Fitting an antibody to RsfS

How can an antibody cover a surface where oily side chains lie beside charged groups and exposed backbone? Burying hydrocarbon is favorable, but a polar group stripped of water needs a new partner. That is the problem posed by this site on the gammaproteobacterial ribosomal silencing factor RsfS. The structures and binding effects described here all come from computation, not measurement.

Target: MQGTQLVEFITEQLEDMKAKDIVVLDVAKLSPMADKIIVCTGTSSRHCRAVANSLLVEAKKAQMPPLGIEGLKEGGWVLLDMNEIIVHVMDQEHRDLFRLEQLWGGDSKHLNN

Starting antibody Fv: VH: EVQLVQSGGGLVKPGGSLRLSCAASGITFSNSDLSWVRQAPGKGLEWVSVIYRRGNTYYADSVKGRFTISRDNSKNTLYLQMNSLRAEDTAVYYCARHSFVGLLLKAMAYWGQGTLVTVSS VL: DIQMTQSPSSLSASVGDRVTITCRASQSIGFVLNWYQQKPGKAPKLLIYAANMLESGVPSRFSGSGSETEFTLTISSLHPDDFATYYCQQSYNDSVFTFGQGTKVEIK

Folding the sequences together gives this model.
């Protein structure tokens, strides 16, 4: 599963877990790390962990285990590496502080080749 | 425990070549973004090169065309091939792993012990 | 390239003093600025990422602030272990990571 199907799979899992403010950013021409970034907000550290764990479990069932997961213990900002898609599950404080969609959506970042 | 253990430094004449190695343990190497950073004697830190987990590479202008960063995931080892060496390349070279938490912020959270490269006649 | 300028280049302070180091970027880098500590003969150590996020295991007397082009590192009460050289570094650009020239902190 890849491309649009993977985006739909991930966003469905995030929605099922009641994650808020789900944003999909196309970063293929802006970042060497991924083709897309998906950002969402949990209402607490516990909620962020639950969202991330659910995605981890469902991705494993679908034979697409994440390549890595970070921040799960702390919970306020959990990152899942789904290879071409990086998923960020953040509490509101971290979502507001980093404003990742502003860094990638409207701001110019250039890769020098 | 995360460890980055470096090797391959030494004395080399101008125009010569040298390959630095950085062996990693305690991390998932294939998912790591890795850099080389150097420090000339008595000077500050200078970033040299990065290799991202997807294979993209970038270089500081001062080393473009002369240095090549590479990795061997089967050996958990990062390399820096340095060709056409100059006296100004004399430095302690560090390998570093960028933080995976907050992946987009790319802070260098883990560092090797450093390897001295001396380029002198 | 994004130029990073630190001030002061060096300073002397007593144990217990409040120390502030400034880092200026030649263009806006948002909050994507990191601070490192380096002691003589050792590799750098990450202190702060994203301008104000304290790395695990770093004492709370260290703090960071700032955004866009002006950033500060503060040591609220200087300890003998804090004599070192401090570097800021932008990682806003995915293809070039620029360090400041460093600030040496000496204990009187």
């Amino acid at each position: 599963m890849q491309g649009t199907q993977l985006v739909e799979f991930i966003t469905e899992q995030l929605e099922d877990m009641k994650a808020k403010d789900i944003v999909v950013l196309d970063v293929a021409k802006l970042s060497p790390m991924a083709d897309k970034i998906i950002v969402c907000t949990g209402t607490s550290s516990r909620h962020c962990r639950a969202v991330a764990n659910s995605l981890l479990v469902e991705a494993k069932k679908a034979q697409m285990p994440p390549l890595g997961i970070e921040g799960l213990k702390e919970g306020g900002w959990v990152l899942l590496d789904m290879n071409e898609i990086i998923v960020h599950v953040m509490d509101q404080e971290h979502r507001d502080l980093f404003r990742l969609e502003q860094l990638w959506g409207g701001d110019s970042k250039h890769l020098n080749n | 425990e995360v460890q980055l253990v470096q090797s391959g430094g030494g004395l080399v004449k101008p125009g010569g070549s040298l390959r630095l190695s950085c062996a990693a343990s305690g991390i998932t190497f294939s998912n790591s973004d890795l850099s080389w950073v150097r420090q000339a004697p008595g000077k500050g830190l200078e970033w040299v090169s990065v290799i991202y987990r997807r294979g993209n590479t970038y270089y500081a202008d001062s080393v473009k065309g002369r240095f090549t960063i590479s990795r061997d995931n089967s050996k958990n080892t990062l390399y820096l091939q340095m060709n056409s060496l100059r006296a100004e390349d004399t430095a302690v070279y560090y390998c570093a792993r960028h933080s995976f938490v907050g992946l987009l912020l790319k802070a260098m959270a883990y560092w090797g012990q450093g390897t001295l490269v001396t380029v002198s006649s | 390239d994004i130029q990073m300028t630190q001030s002061p280049s060096s300073l002397s302070a007593s144990v217990g003093d409040r120390v502030t180091i400034t880092c200026r970027a030649s263009q806006s880098i948002g909050f994507v600025l990191n601070w490192y500590q380096q002691k003589p003969g050792k590799a750098p150590k990450l202190l702060i990422y994203a301008a104000n996020m304290l790395e695990s295991g770093v004492p709370s007397r260290f703090s960071g602030s700032g955004s866009e082009t002006e950033f500060t590192l503060t040591i609220s009460s200087l300890h003998p272990d804090d004599f070192a050289t401090y570097y800021c570094q932008q990682s806003y650009n995915d293809s070039v990571f620029t360090f400041g020239q460093g600030t040496k902190v000496e204990i009187k």

Antibody residues carry HC or LC for the heavy or light chain, numbered sequentially along each; unprefixed residues are the target's. Each step is compared with the template, the best design so far, which changes only when a variant improves on it.

1. What happens with HC R54Q and HC L104T? The pair is predicted to weaken binding. In the template, HC R54 in CDR-H2 lies against M33 and A34 and forms a salt bridge with D35, while HC L104 in CDR-H3 meets I37 and W104. The variant cannot be placed reliably, but lost charge and lost hydrophobic surface are both plausible causes.

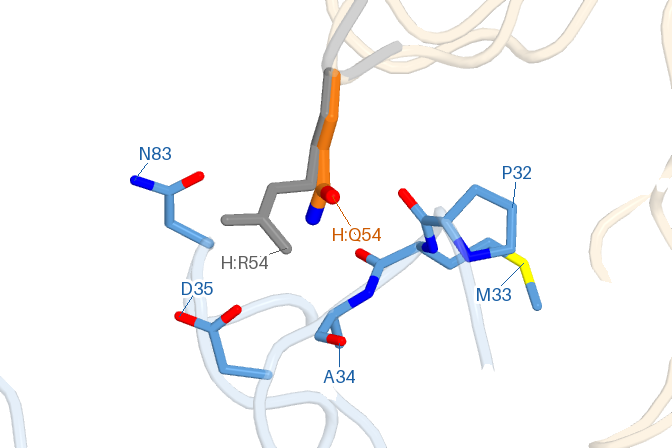
HC R54Q overlaid on the earlier pose near M33, A34 and D35, with the old side chain gray, the new orange and target residues blue. These views use one predicted model apiece and draw its polar contacts as dashes; the description keeps to bonds found in a majority of the models.

2. How do HC L104M and LC D94L fare? They are predicted to strengthen binding greatly, and both enter the template. The methionine keeps W104 and trades I37 for L103. In CDR-L3, aspartate touched only P32; leucine adds S31 and H110, with a backbone hydrogen bond to the latter. Hydrocarbon probably suits the proline ring better than a charge does, though either substitution could drive the gain.

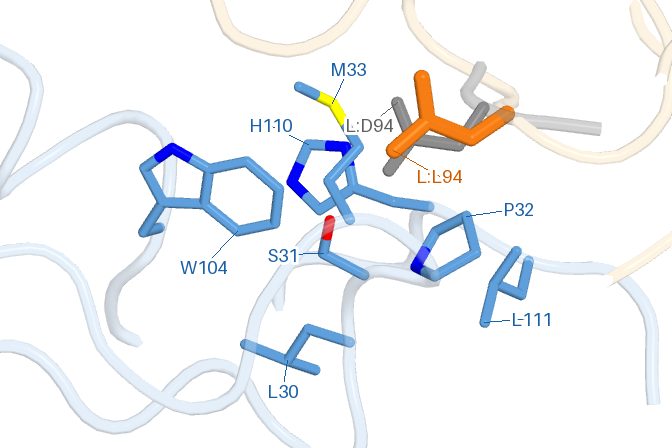
LC D94L with S31, P32 and H110.

3. What about HC Y58F with HC L103F? Predicted binding weakens. HC position 58 moves from L111 to P32. HC L103 had no stable partner, whereas phenylalanine reaches M33, A34, I37, I86 and W104. These contacts do not explain the loss: touching more of the target is no guarantee of improvement.

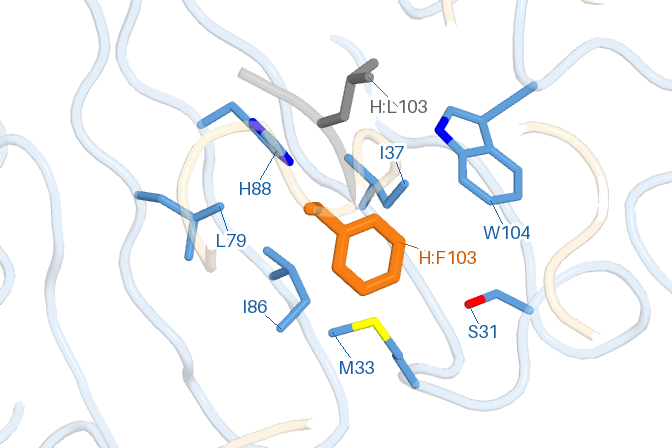
HC L103F near M33, I37, I86 and W104, with the old binder overlaid on the new pose.

4. Does the interface accept HC Y52V and LC V32T? A large loss of binding is predicted. HC Y52 covers P32 and M33, and LC V32 touches L103. No trustworthy structure emerges, so one can only infer that a shorter side chain or an added hydroxyl serves these nonpolar partners poorly.

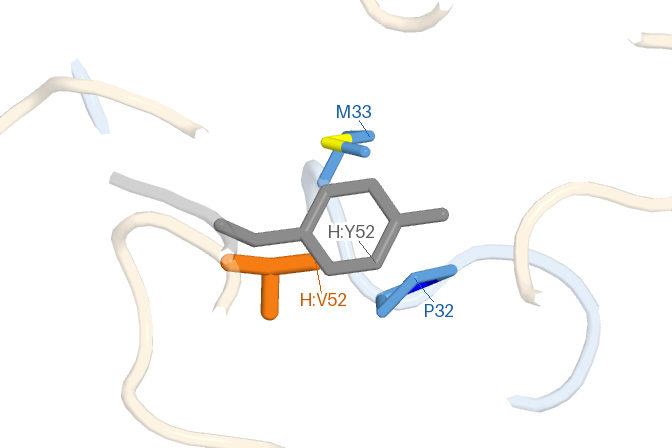
HC Y52V with P32 and M33.

5. What follows from HC N56K and HC F100D? Modelled binding becomes much weaker. Lysine keeps the asparagine's contact with P32, but aspartate loses the phenylalanine's hold on E70 and L79, perhaps repelled by the glutamate. The antibody shifts, and the salt bridge with D81 passes from HC R53 to HC R54.

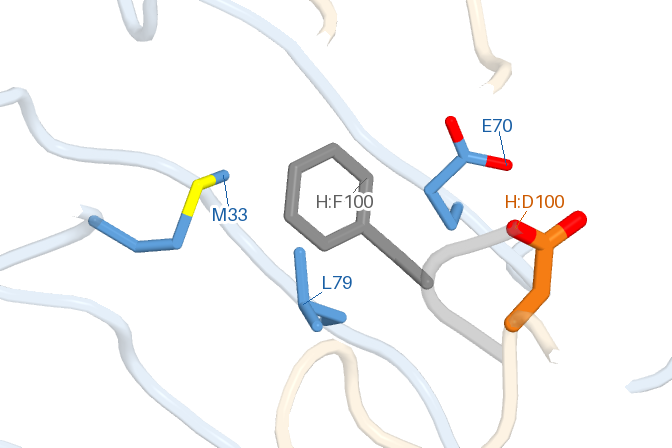
HC F100D with M33, E70 and L79.

6. Where do LC G30F and LC S95N lead? They are predicted to strengthen binding and are carried forward. Glycine in CDR-L1 had no lasting contact; phenylalanine lies against R99, Q102 and L103. Asparagine keeps the serine's L111 contact and hydrogen bond to the N112 backbone, and also rests against N112. The added coverage may outweigh a lost hydrogen bond between LC D1 and N112.

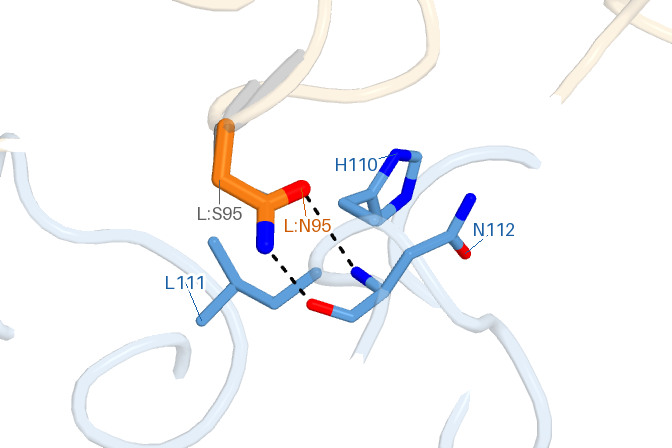
LC S95N with H110, L111 and N112.

7. What is the effect of HC R54K and LC Y92M? The prediction is weaker binding. Lysine preserves the D35 salt bridge and adds hydrogen bonds to the S31 and A34 backbone. Methionine retains L103 and H110 and adds L111, but the tyrosine's backbone hydrogen bond to H110 disappears. That may be the cost, although a side chain can influence such a bond only indirectly.

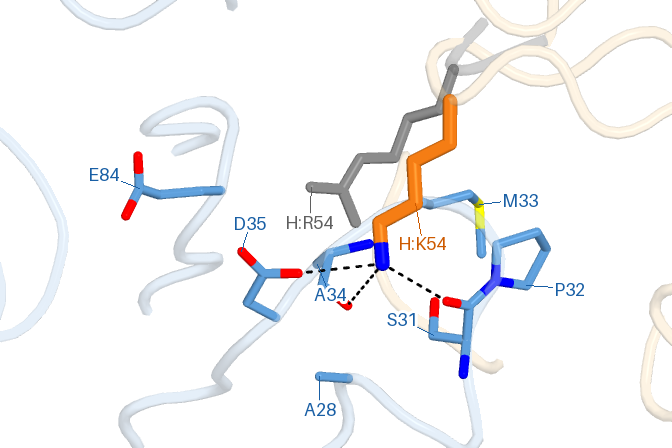
HC R54K with S31, A34 and D35.

8. How does the target respond to HC Y52E and LC N52E? They are predicted to weaken binding sharply, leaving the pose uncertain. One glutamate replaces the ring over P32 and M33; the other replaces a CDR-L2 asparagine that grazes L97 and F98. Both neighborhoods are nonpolar and probably offer a charge little compensation for lost water.

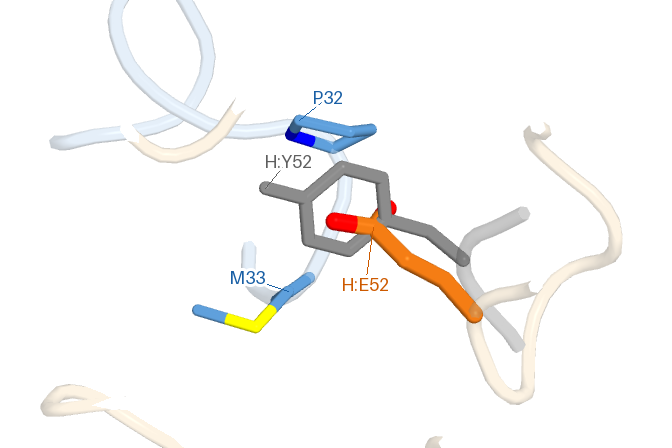
HC Y52E with P32 and M33.

9. And HC Y52F together with LC Y92E? Computed binding falls steeply. Phenylalanine still covers P32 and M33. Glutamate, however, only brushes L103 and the S108–H110 stretch, without the backbone hydrogen bond. This makes LC Y92E the likelier culprit, without clearing HC Y52F.

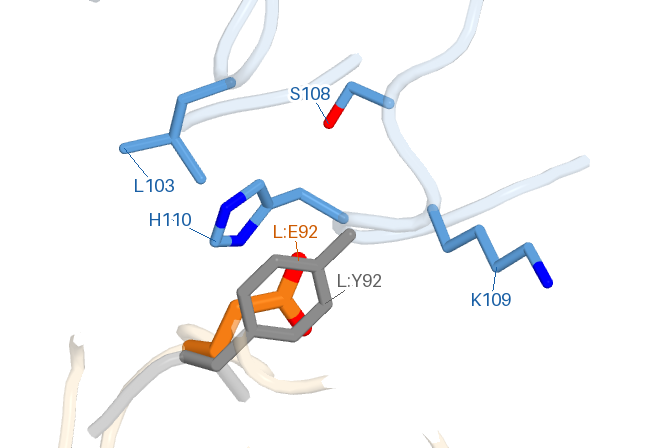
LC Y92E with L103, S108, K109 and H110.

10. What comes of HC R54V and LC Y92N? Binding is predicted to be far weaker, and no dependable pose is found. Valine cannot form a salt bridge with D35, and asparagine lacks the ring that covered L103 and H110. Either loss could matter.

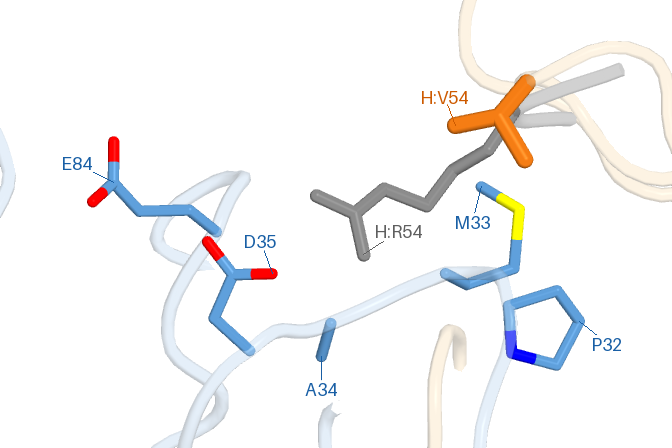
HC R54V with M33, A34 and D35.

11. How do HC V101K and LC Y92H compare with the template? They are predicted to weaken binding. Lysine still touches E70, but forms no salt bridge and loses the valine's backbone hydrogen bond to it. Histidine gives up H110 and only skims L103, suggesting that this smaller, polar ring is a poor stand-in for tyrosine.

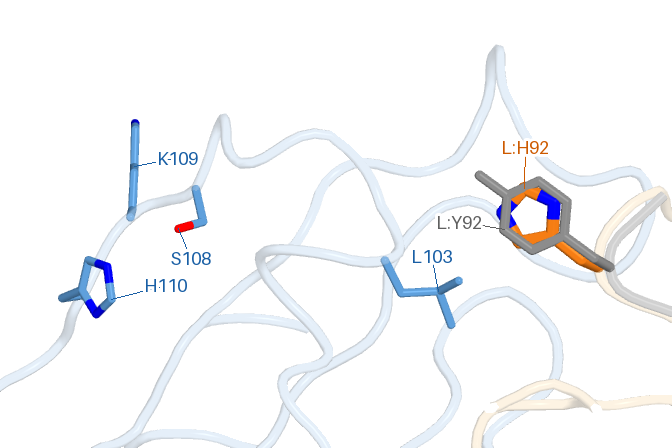
LC Y92H with L103 and H110.

12. What do HC F100H and LC L94I do? Predicted binding drops substantially. Phenylalanine spanned G68–E70 and L79–D81; histidine makes only a backbone hydrogen bond to E70. Isoleucine keeps S31 and P32 but loses W104 and H110, including the backbone bond. Shape appears to matter, since leucine and isoleucine differ only in branching.

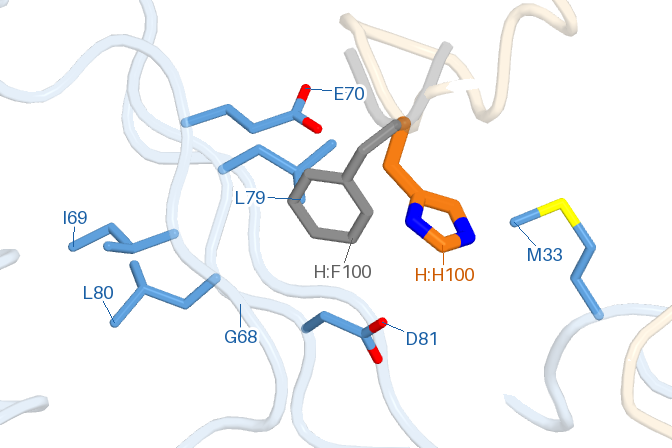
HC F100H with G68–E70 and L79–D81.

13. Can the complex accommodate HC R54D and HC K106I? The pair is predicted to weaken binding severely. Aspartate puts a negative charge where arginine paired with D35, and isoleucine shortens the side chain that met M33. Repulsion is a reasonable guess, but the structure is too uncertain to show it.

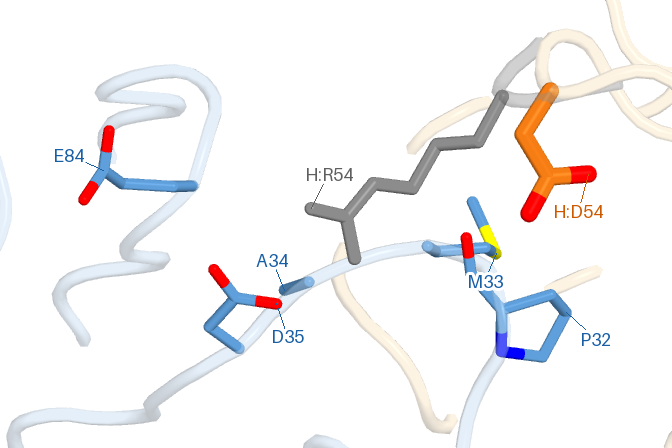
HC R54D with M33, A34 and D35.

14. What results from LC F31V and LC L94M? The modelled interaction is much weaker. Valine keeps F98 but loses the phenylalanine's L100 and L103 contacts. Methionine touches P32 and M33, abandoning S31, W104 and the backbone bond to H110. As in step 12, replacing this leucine goes with losing H110.

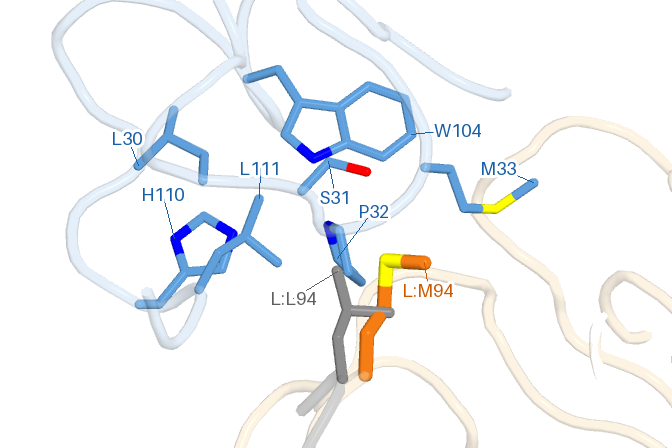
LC L94M with P32, M33, W104 and H110.

15. How does HC R53V work out alongside LC F30Y? Weaker binding is predicted. Valine finds no stable partner, whereas arginine formed a salt bridge with D81 and a hydrogen bond to the N83 backbone. Tyrosine keeps Q102 and L103 but loses R99. The arginine's polar contacts look like the larger sacrifice, though the effects cannot be separated.

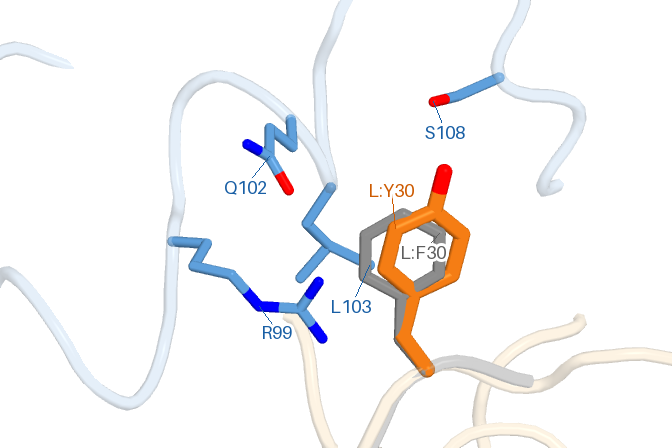
LC F30Y with R99, Q102 and L103.

16. What changes with LC F31K and LC N52V? They are predicted to strengthen binding, and both join the template. Lysine gives up L100 and L103 but lies along L97 and F98, presumably using its hydrocarbon stem. Valine settles against F98, which asparagine only grazed. The gain may come from a better fit to this helix, and it shows that LC position 31 need not be aromatic.

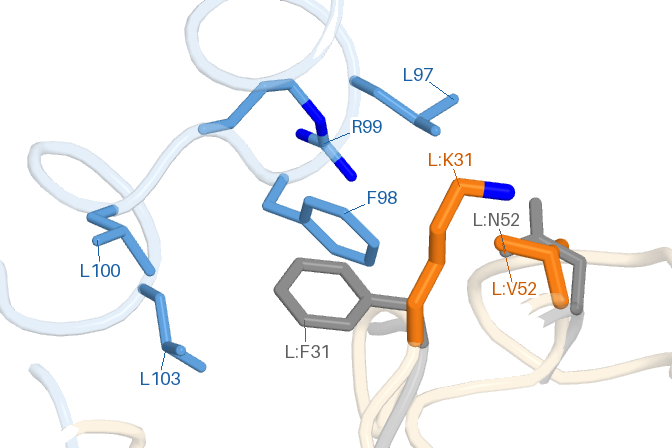
LC F31K and LC N52V with L97, F98, L100 and L103.

The best design overall carries HC L104M and LC G30F, F31K, N52V, D94L and S95N. It has a confidently modelled interface and is predicted to bind far more strongly than the starting antibody.

Final design: VH: EVQLVQSGGGLVKPGGSLRLSCAASGITFSNSDLSWVRQAPGKGLEWVSVIYRRGNTYYADSVKGRFTISRDNSKNTLYLQMNSLRAEDTAVYYCARHSFVGLMLKAMAYWGQGTLVTVSS VL: DIQMTQSPSSLSASVGDRVTITCRASQSIFKVLNWYQQKPGKAPKLLIYAAVMLESGVPSRFSGSGSETEFTLTISSLHPDDFATYYCQQSYNLNVFTFGQGTKVEIK

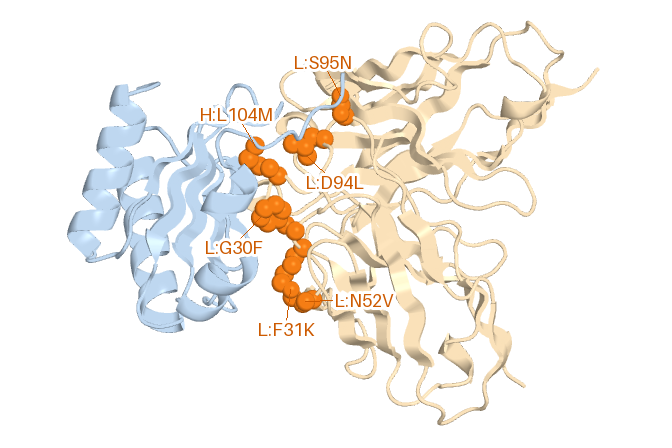
The final complex, with the target pale blue, the antibody pale orange and side chains that differ from the start as orange spheres.

What, then, does RsfS want from a binder? Every substitution comes paired with another, so individual preferences are inferences. The predictions favor nonpolar coverage: HC Y52 over P32 and M33, HC F100 beside E70, and HC M104 against M33, I37 and W104. On the helical face they favor LC F30 at R99, Q102 and L103, with LC K31 and LC V52 around F98.

They also favor arginines at HC positions 53 and 54, facing D81 and D35. Along the target's tail, the preferred set is LC Y92 and LC L94, whose backbones bond to H110, and LC N95 at N112.

The changes to avoid, by these predictions, are acidic residues against nonpolar patches or near the target's carboxylates, removal of the arginines, and loss of the HC Y52, HC F100 or LC Y92 rings. Even close relatives of LC L94 appear in designs predicted to bind much more weakly.